Side-chain replacements in a minibinder designed against a CpXC domain-containing protein

The target was a CpXC domain-containing protein from Bacteroidota.

Target sequence: MENHFICPHCRGHLKVGDYIIFKIRNQEREKGLLLLHPEIGNYTSIKHPQFTIREGERIDFFCPLCMQSLDAAMDENLVHVTMIDAEDKAHDIYFSRIAGEKSTYQVSEEGIRATGEHSYRYTYFKMTDDMIRYLKT

Starting binder sequence: DEEREKIAEKILEVFEELMERFKRFFKRYGGSDGFREEFKEIIKELKDMIKAFLKNGYEENIF

Structure prediction before any mutation:
């Protein structure tokens, strides 16, 4: 079974074919689509070739089904989606909405897994992971 | 040209699957005028992407 990606608001499925689909908006307020590779840590994407994304630009992400913002509650620079794995277990996936910033966090009952060369930048997950470990003792 | 058609086929698959998901979502939640306009914009962007890839080729990007 494949992993499924769903909107945390409407629970609509976001993985279509080989991609996760987002509605996006750049800093010039242009709207478009970003098709993102579903493998955690793979930042390969597809967009219209004339849609502009500059490195370091903060891109707004929206669910293409319910149109709600996918901003993470704990950090304004992160996007939040839910992943249902092959064992039907839910994971919270957070990734950077800053173009070129490779930071992804996978949160589950077992703890937090950070992926990407810039994942050191978001310290919230270190403190949260420590709290989870404390509570399990 | 062969590579362009292969990429266009992948995007068409995305278009077809997204249409089915919108039909299910629309049936379940109903249609407001605002939702319908946002859906039209998404469909237009997918069509524009197919045209661009057929004309100019395919590029994957690193986000």
């Amino acid at each position: 079974m494949e992993n499924h990606f769903i909107c945390p608001h409407c629970r609509g499925h976001l993985k279509v074919g080989d991609y996760i689909i987002f509605k996006i908006r750049n800093q010039e307020r242009e709207k478009g689509l970003l098709l993102l590779h579903p493998e955690i840590g793979n930042y390969t994407s597809i967009k219209h070739p004339q849609f502009t994304i500059r490195e370091g630009e903060r891109i707004d992400f929206f669910c293409p089904l319910c149109m709600q913002s996918l901003d993470a509650a704990m950090d304004e620079n992160l996007v939040h989606v839910t992943m249902i794995d092959a064992e039907d277990k839910a994971h919270d996936i957070y990734f950077s909405r800053i173009a070129g910033e490779k930071s992804t966090y996978q949160v589950s009952e077992e703890g937090i897994r950070a992926t990407g060369e810039h994942s050191y930048r978001y310290t919230y997950f270190k403190m949260t992971d420590d709290m989870i470990r404390y509570l399990k003792t | 040209d062969e590579e362009r058609e292969k990429i266009a086929e992948k995007i068409l698959e995305v278009f077809e699957e997204l249409m089915e998901r919108f039909k299910r979502f629309f049936k379940r939640y109903g249609g407001s005028d605002g939702f319908r306009e946002e859906f039209k914009e998404i469909i237009k962007e997918l069509k524009d992407m197919i045209k661009a890839f057929l004309k100019n080729g395919y590029e994957e990007n690193i986000f």

All structures and outcomes below were computed, and none was checked by experiment.

The first variant carried E45W, in the binder's second helix, and was predicted to be advantageous. Glu45 had rested against Gly32 and Leu33 of the target. Tryptophan kept those contacts and also reached target Lys23 and Lys31, probably because its broad ring could cover the hydrocarbon portions of the lysines. This variant became the running best.

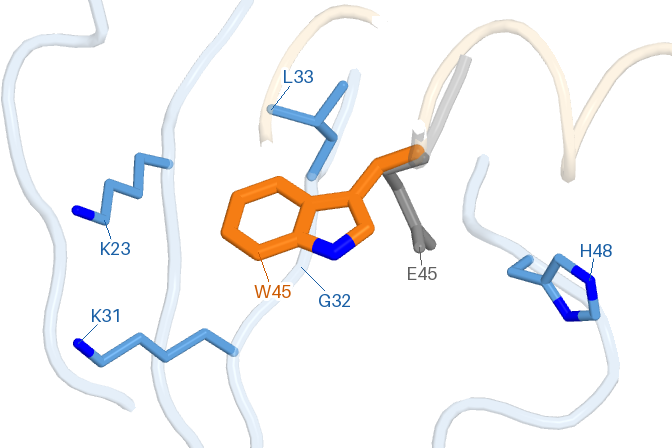
E45W near target Lys23, Lys31, Gly32 and Leu33, with the old side chain gray, the new one orange and the target's residues blue. The close-ups each come from a single predicted structure, whose polar contacts are dashed; the discussion ignores those that don't recur across predictions.

With F25L, M49K and E60A together, predicted binding was far weaker, and the variant was dropped. Binder Phe25 had contacted target Cys10, Leu65 and Cys66; Met49 had contacted Leu33, Lys47 and His48; and Glu60 had contacted Thr44. The variant could not be placed reliably on the target, so its contacts were unknown and no single replacement could be blamed.

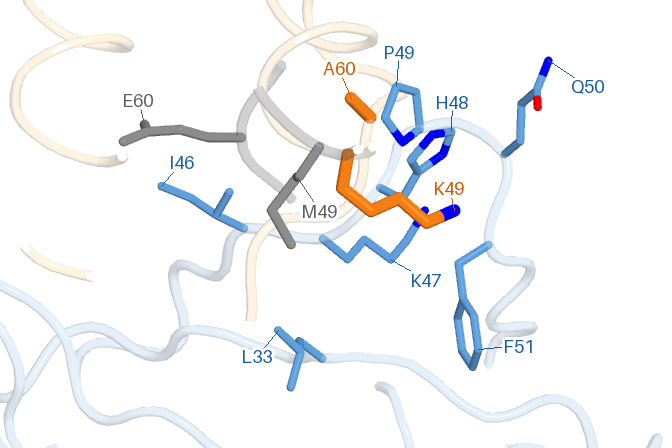
M49K and E60A, laid onto the earlier design's pose, near target Leu33, Ile46, Lys47 and His48.

The pair R21Q and Y58N scored above the running best and took its place. In the first helix, Arg21 had hydrogen-bonded to the backbone of target His13 and Lys15, whereas glutamine lay against His13 and Leu65. In the binder's C-terminal loop, Asn58 lost the tyrosine's contact with target Ile46. Binder Lys10 and Ile11 meanwhile met target Tyr19 and Leu35, suggesting that the first helix had settled differently. The two replacements' contributions could not be separated.

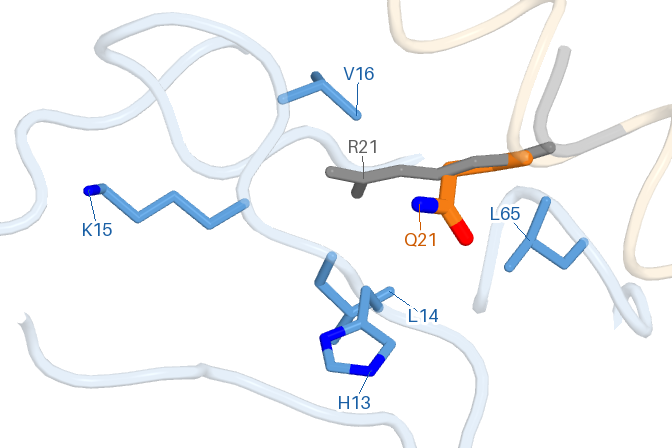
R21Q beside target His13, Lys15, Val16 and Leu65.

M49Y, in the second helix, was predicted to be damaging and was not kept. Methionine had touched target Leu35, Lys47 and His48. Tyrosine added hydrogen bonds to the backbone of Ile46 and Lys47 but lost Leu35, so a flexible nonpolar chain may have fitted this site better than a rigid ring.

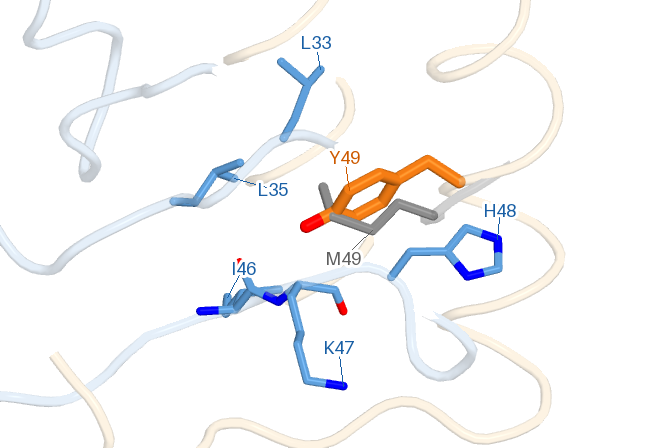
M49Y among target Leu35, Ile46, Lys47 and His48.

F25H, in the first helix, scored below the running best and was discarded. Histidine still touched target Leu65 and Cys66, but neither it nor binder Tyr29 now lay against Cys10. The smaller, more polar ring was probably a poorer cover for this hydrophobic patch.

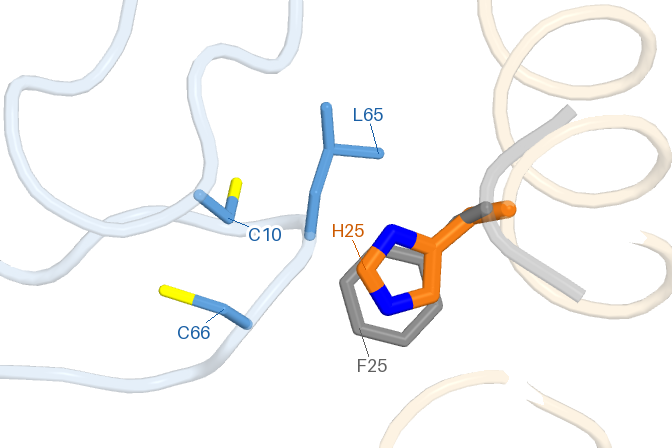
F25H facing target Cys10, Leu65 and Cys66.

N61H, in the C-terminal loop, was predicted to be tolerated, with no clear gain, and was not adopted. Asparagine had only grazed target Tyr43, Thr44 and Lys102. Histidine settled against Thr44, a modest contact that apparently added little.

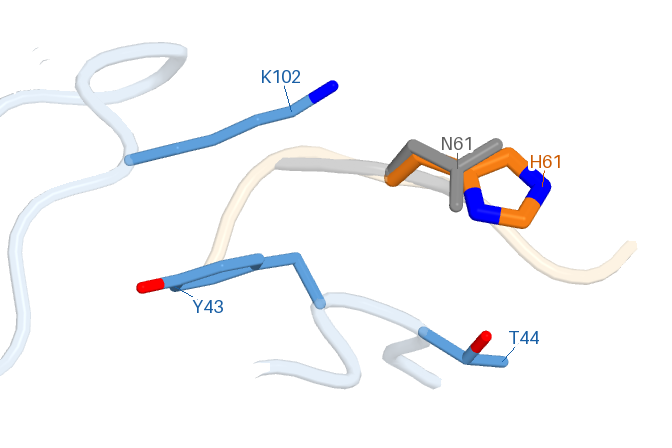
N61H near target Tyr43, Thr44 and Lys102.

Predicted binding was weaker with I11L and V14N, both in the first helix, and neither was retained. Leu11 kept target Ile46 but exchanged Leu35 for Tyr19. Asn14 kept Val16 and hydrogen-bonded to the Gly17 backbone, while losing valine's contacts with Tyr19 and Leu35. A polar amide among nonpolar side chains may have been costly, although either replacement could have been responsible.

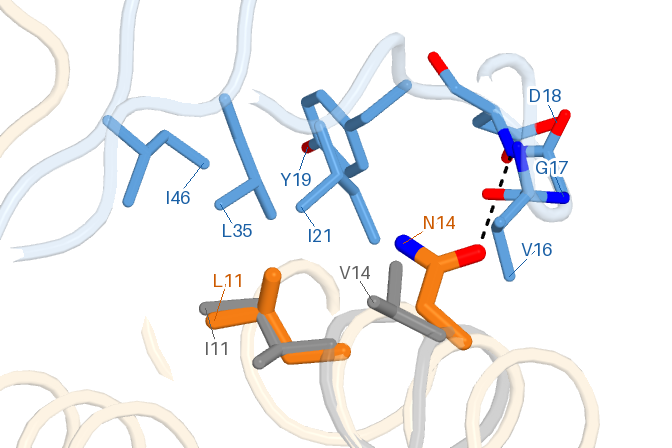
I11L and V14N near target Val16, Gly17, Tyr19, Leu35 and Ile46.

Y29F, at the end of the first helix, scored about level with the running best, which stayed in place. Phenylalanine preserved the ring's contact with target Cys10 but could not form tyrosine's hydrogen bond to that residue's backbone. The hydroxyl therefore seemed dispensable.

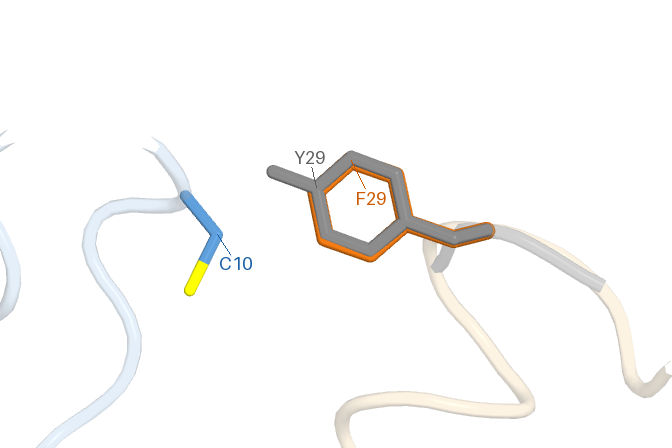
Y29F beside target Cys10.

I42L, in the second helix, was predicted to be damaging and was set aside. Isoleucine had contacted target Leu33, Pro64 and Met67, whereas leucine gave up Met67 and touched Lys23. Since the two side chains are isomers, the position of the branch probably determined how well this nonpolar site was filled.

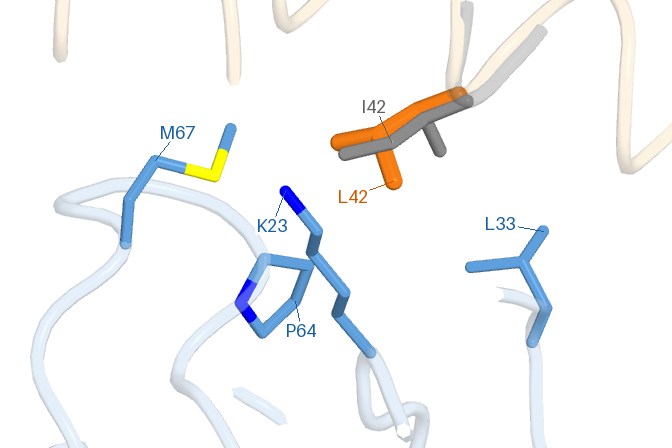
I42L among target Lys23, Leu33, Pro64 and Met67.

F25A gave weaker predicted binding and was rejected. Where phenylalanine had spanned target Cys10, Leu65 and Cys66, alanine scarcely reached Leu65. Binder Phe39 also lost Leu65 and Met67, suggesting that the ring had helped to support neighboring contacts.

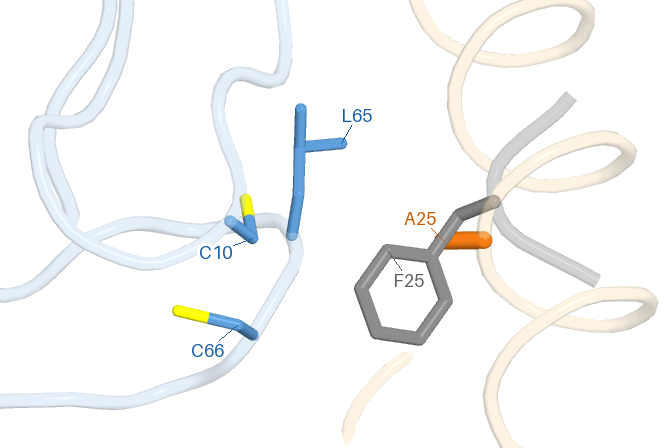
F25A opposite target Cys10, Leu65 and Cys66.

F25L, this time alone, scored below the running best and was not carried forward. Leucine retained target Leu65 but missed both cysteines, and binder Phe39 again left Leu65. Hydrophobicity without the reach of the phenyl ring appeared insufficient.

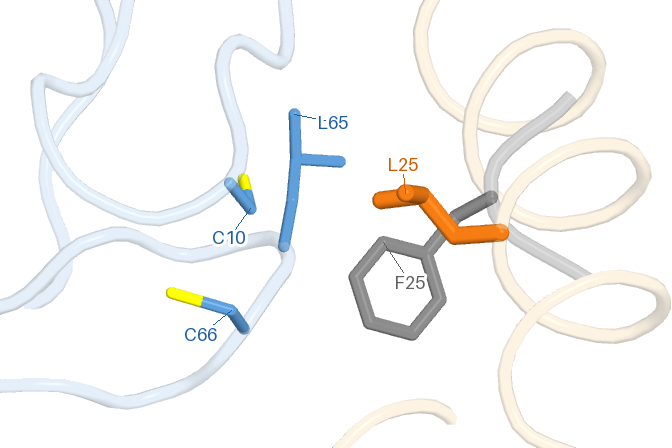
F25L with target Cys10, Leu65 and Cys66.

With V14A, predicted binding was stronger, and this variant became the running best. Valine had touched target Val16, Tyr19 and Leu35. Alanine touched only Val16, which binder Leu18 now reached as well. The contacts alone did not explain the gain, but alanine favors helices more than valine does, and its small size may have let the first helix sit closer.

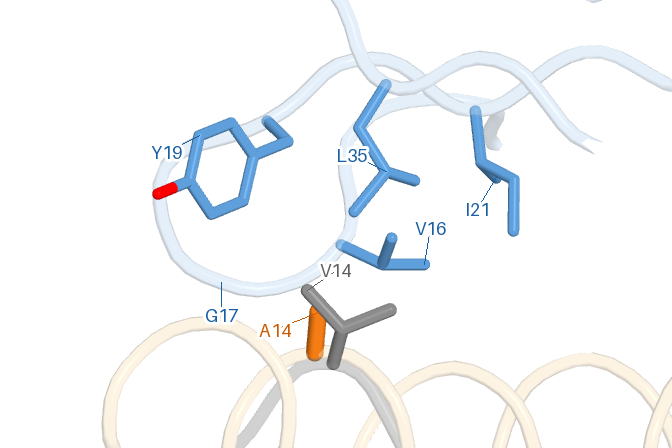
V14A near target Val16, Tyr19 and Leu35.

F22M, in the first helix, was predicted to be tolerated but offered no advantage, so Phe22 stayed. The ring had rested on target Leu65, whereas methionine only brushed Pro64 and Leu65, and binder Tyr29 lost Cys10. These contacts seemed less important than those of Phe25.

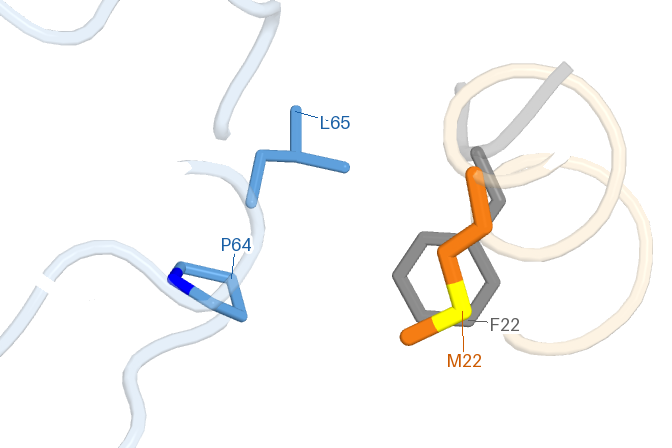
F22M beside target Pro64 and Leu65.

G57E, in the C-terminal loop, scored far below the running best and was discarded. Glycine had hardly touched target Pro49, and glutamate lay against it, but binder Ile11 lost target Leu35 and Ile46, and Leu18 lost Val16. Glycine can adopt backbone angles that are unfavorable for other residues, so its removal may have strained the loop and shifted the binder.

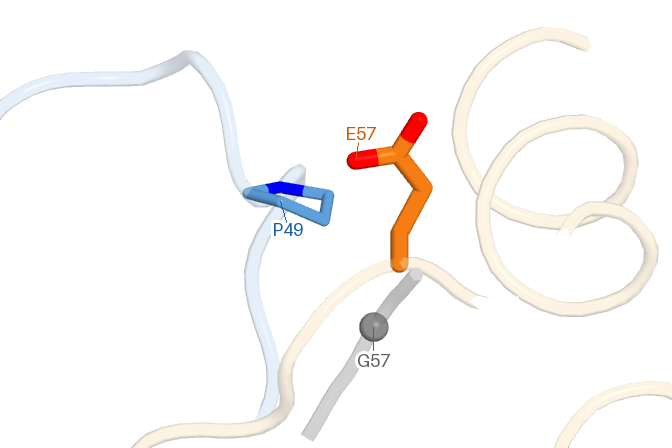
G57E next to target Pro49.

F25H, repeated on the running best that now contained Ala14, was predicted to be damaging and was left out. Histidine touched target Leu65 and hydrogen-bonded to its backbone but reached neither Cys10 nor Cys66. The polar contact apparently did not make up for the lost nonpolar coverage.

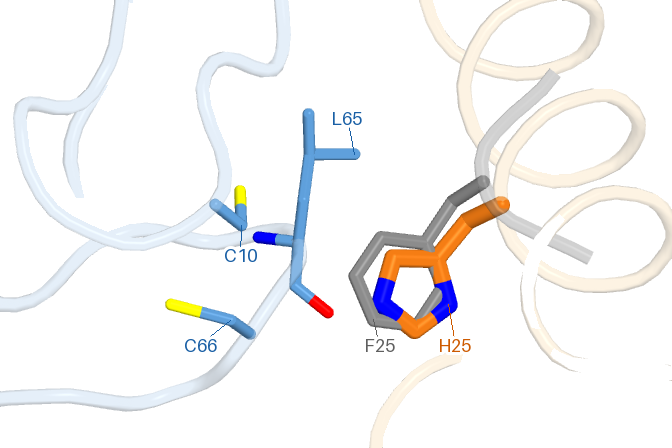
F25H in the Ala14 design, facing target Cys10, Leu65 and Cys66.

The combination of F35I, E59V and I62N was predicted to be advantageous and became the running best. In the second helix, Ile35 lost phenylalanine's contact with target Cys66 and only skimmed Leu65 and Met67. In the loop, Val59 lay on target Thr44 and Ile46 as glutamate had, but without a charge. Asn62 kept the backbone hydrogen bonds to target Tyr43 and Gly100 while trading Ile53 for Ala99, and binder Phe63 gained a backbone hydrogen bond to Tyr43. A better seated loop was a plausible cause, though no replacement was tested alone.

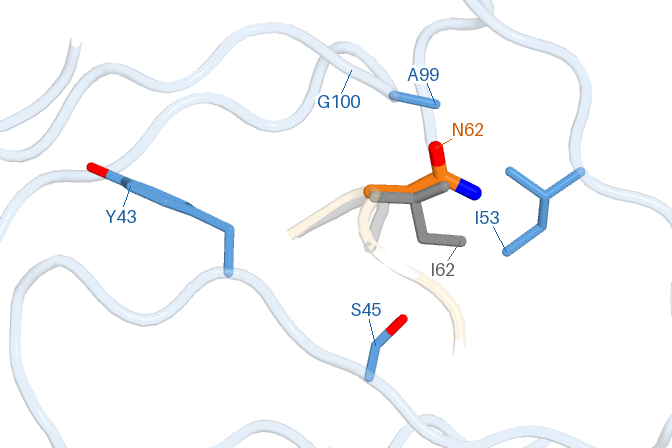
I62N among target Tyr43, Ile53, Ala99 and Gly100.

Q21L, F39H and G57E together gave far weaker predicted binding and were not kept. Leu21 retained target His13 and exchanged Leu65 for Val16. His39 kept phenylalanine's contacts with target Leu65 and Met67 and added a hydrogen bond to the Leu65 backbone. Glu57 made no lasting contact, and binder Glu38 lost its salt bridge to target Lys23. Given its earlier effect alone, G57E could have accounted for the decline, leaving the other replacements unresolved.

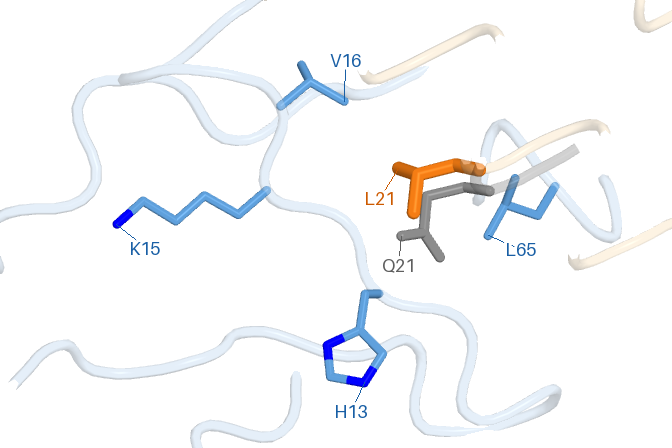
Q21L near target His13, Val16 and Leu65.

A variant with D48L, E60V and N61H scored far below the running best and was dropped. Binder position 48 hardly reached target His48 with either side chain. Glu60 had formed a salt bridge with target Lys47 and a backbone hydrogen bond with Ser45, but valine only touched Thr44. The previously peripheral position 61, now histidine, took over Ser45 and lay against Lys47. The loop appeared to have slipped along the target, perhaps through loss of the salt bridge, although the cause was not isolated.

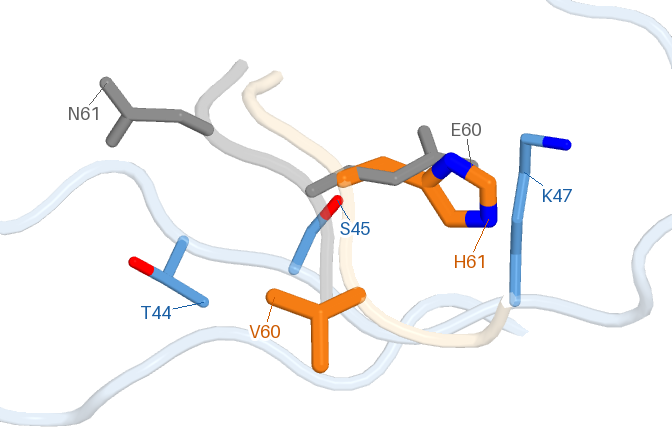
E60V and N61H near target Thr44, Ser45 and Lys47, with the old binder laid onto the new pose.

G57E combined with N61H was predicted to be severely damaging, and the running best was unchanged. Glu57 rested on target Pro49, which glycine had only grazed. His61 made closer contact than asparagine had, hydrogen-bonding to target Ser45 and touching Lys47 and Ile53, while binder Ile11 and Leu18 lost target Leu35 and Val16. Because N61H alone had been tolerated in an earlier design, loss of the glycine was the likelier cause.

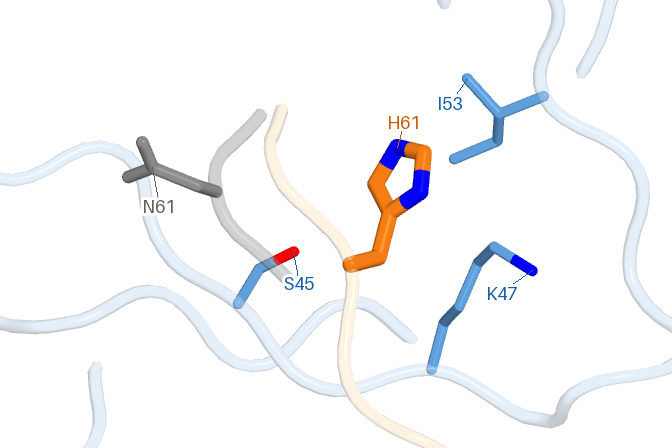
N61H near target Ser45, Lys47 and Ile53, with the old binder laid onto the new pose.

The best design overall carried V14A, R21Q, F35I, E45W, Y58N, E59V and I62N. It scored far above the starting binder, and its interface was predicted with confidence.

Final binder sequence: DEEREKIAEKILEAFEELMEQFKRFFKRYGGSDGIREEFKEIIKWLKDMIKAFLKNGNVENNF

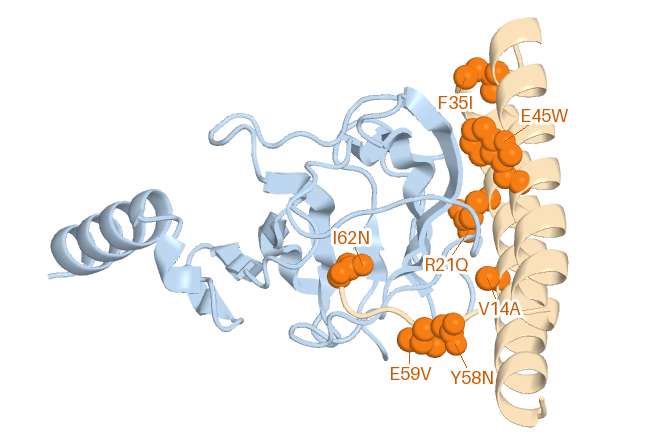
The final complex, with the target pale blue, the binder pale orange and the side chains that differ from the start as orange spheres.

For this target, the predictions favored well-fitted nonpolar side chains on both binder helices. They preferred phenylalanine at position 25 over target Cys10, Leu65 and Cys66; isoleucine at 42 against Leu33, Pro64 and Met67; tryptophan at 45 across Lys23 and Lys31 to Leu33; methionine at 49 beside Leu35, Lys47 and His48; and a small alanine at 14 against Val16. Positions 22, 29 and 61 each tolerated an alternative.

In the C-terminal loop, the favored design kept Gly57, paired Glu60 with target Lys47, and made backbone hydrogen bonds to target Tyr43, Ser45 and Gly100. Binder Phe63, which was never varied, sat in a largely nonpolar pocket that included target Leu34, Leu36, Ile53, Ile59 and Phe61. The predictions argued against glutamate at binder position 57, smaller or more polar side chains at 25, leucine at 42, and trading nonpolar contacts for hydrogen bonds at 25 or 49.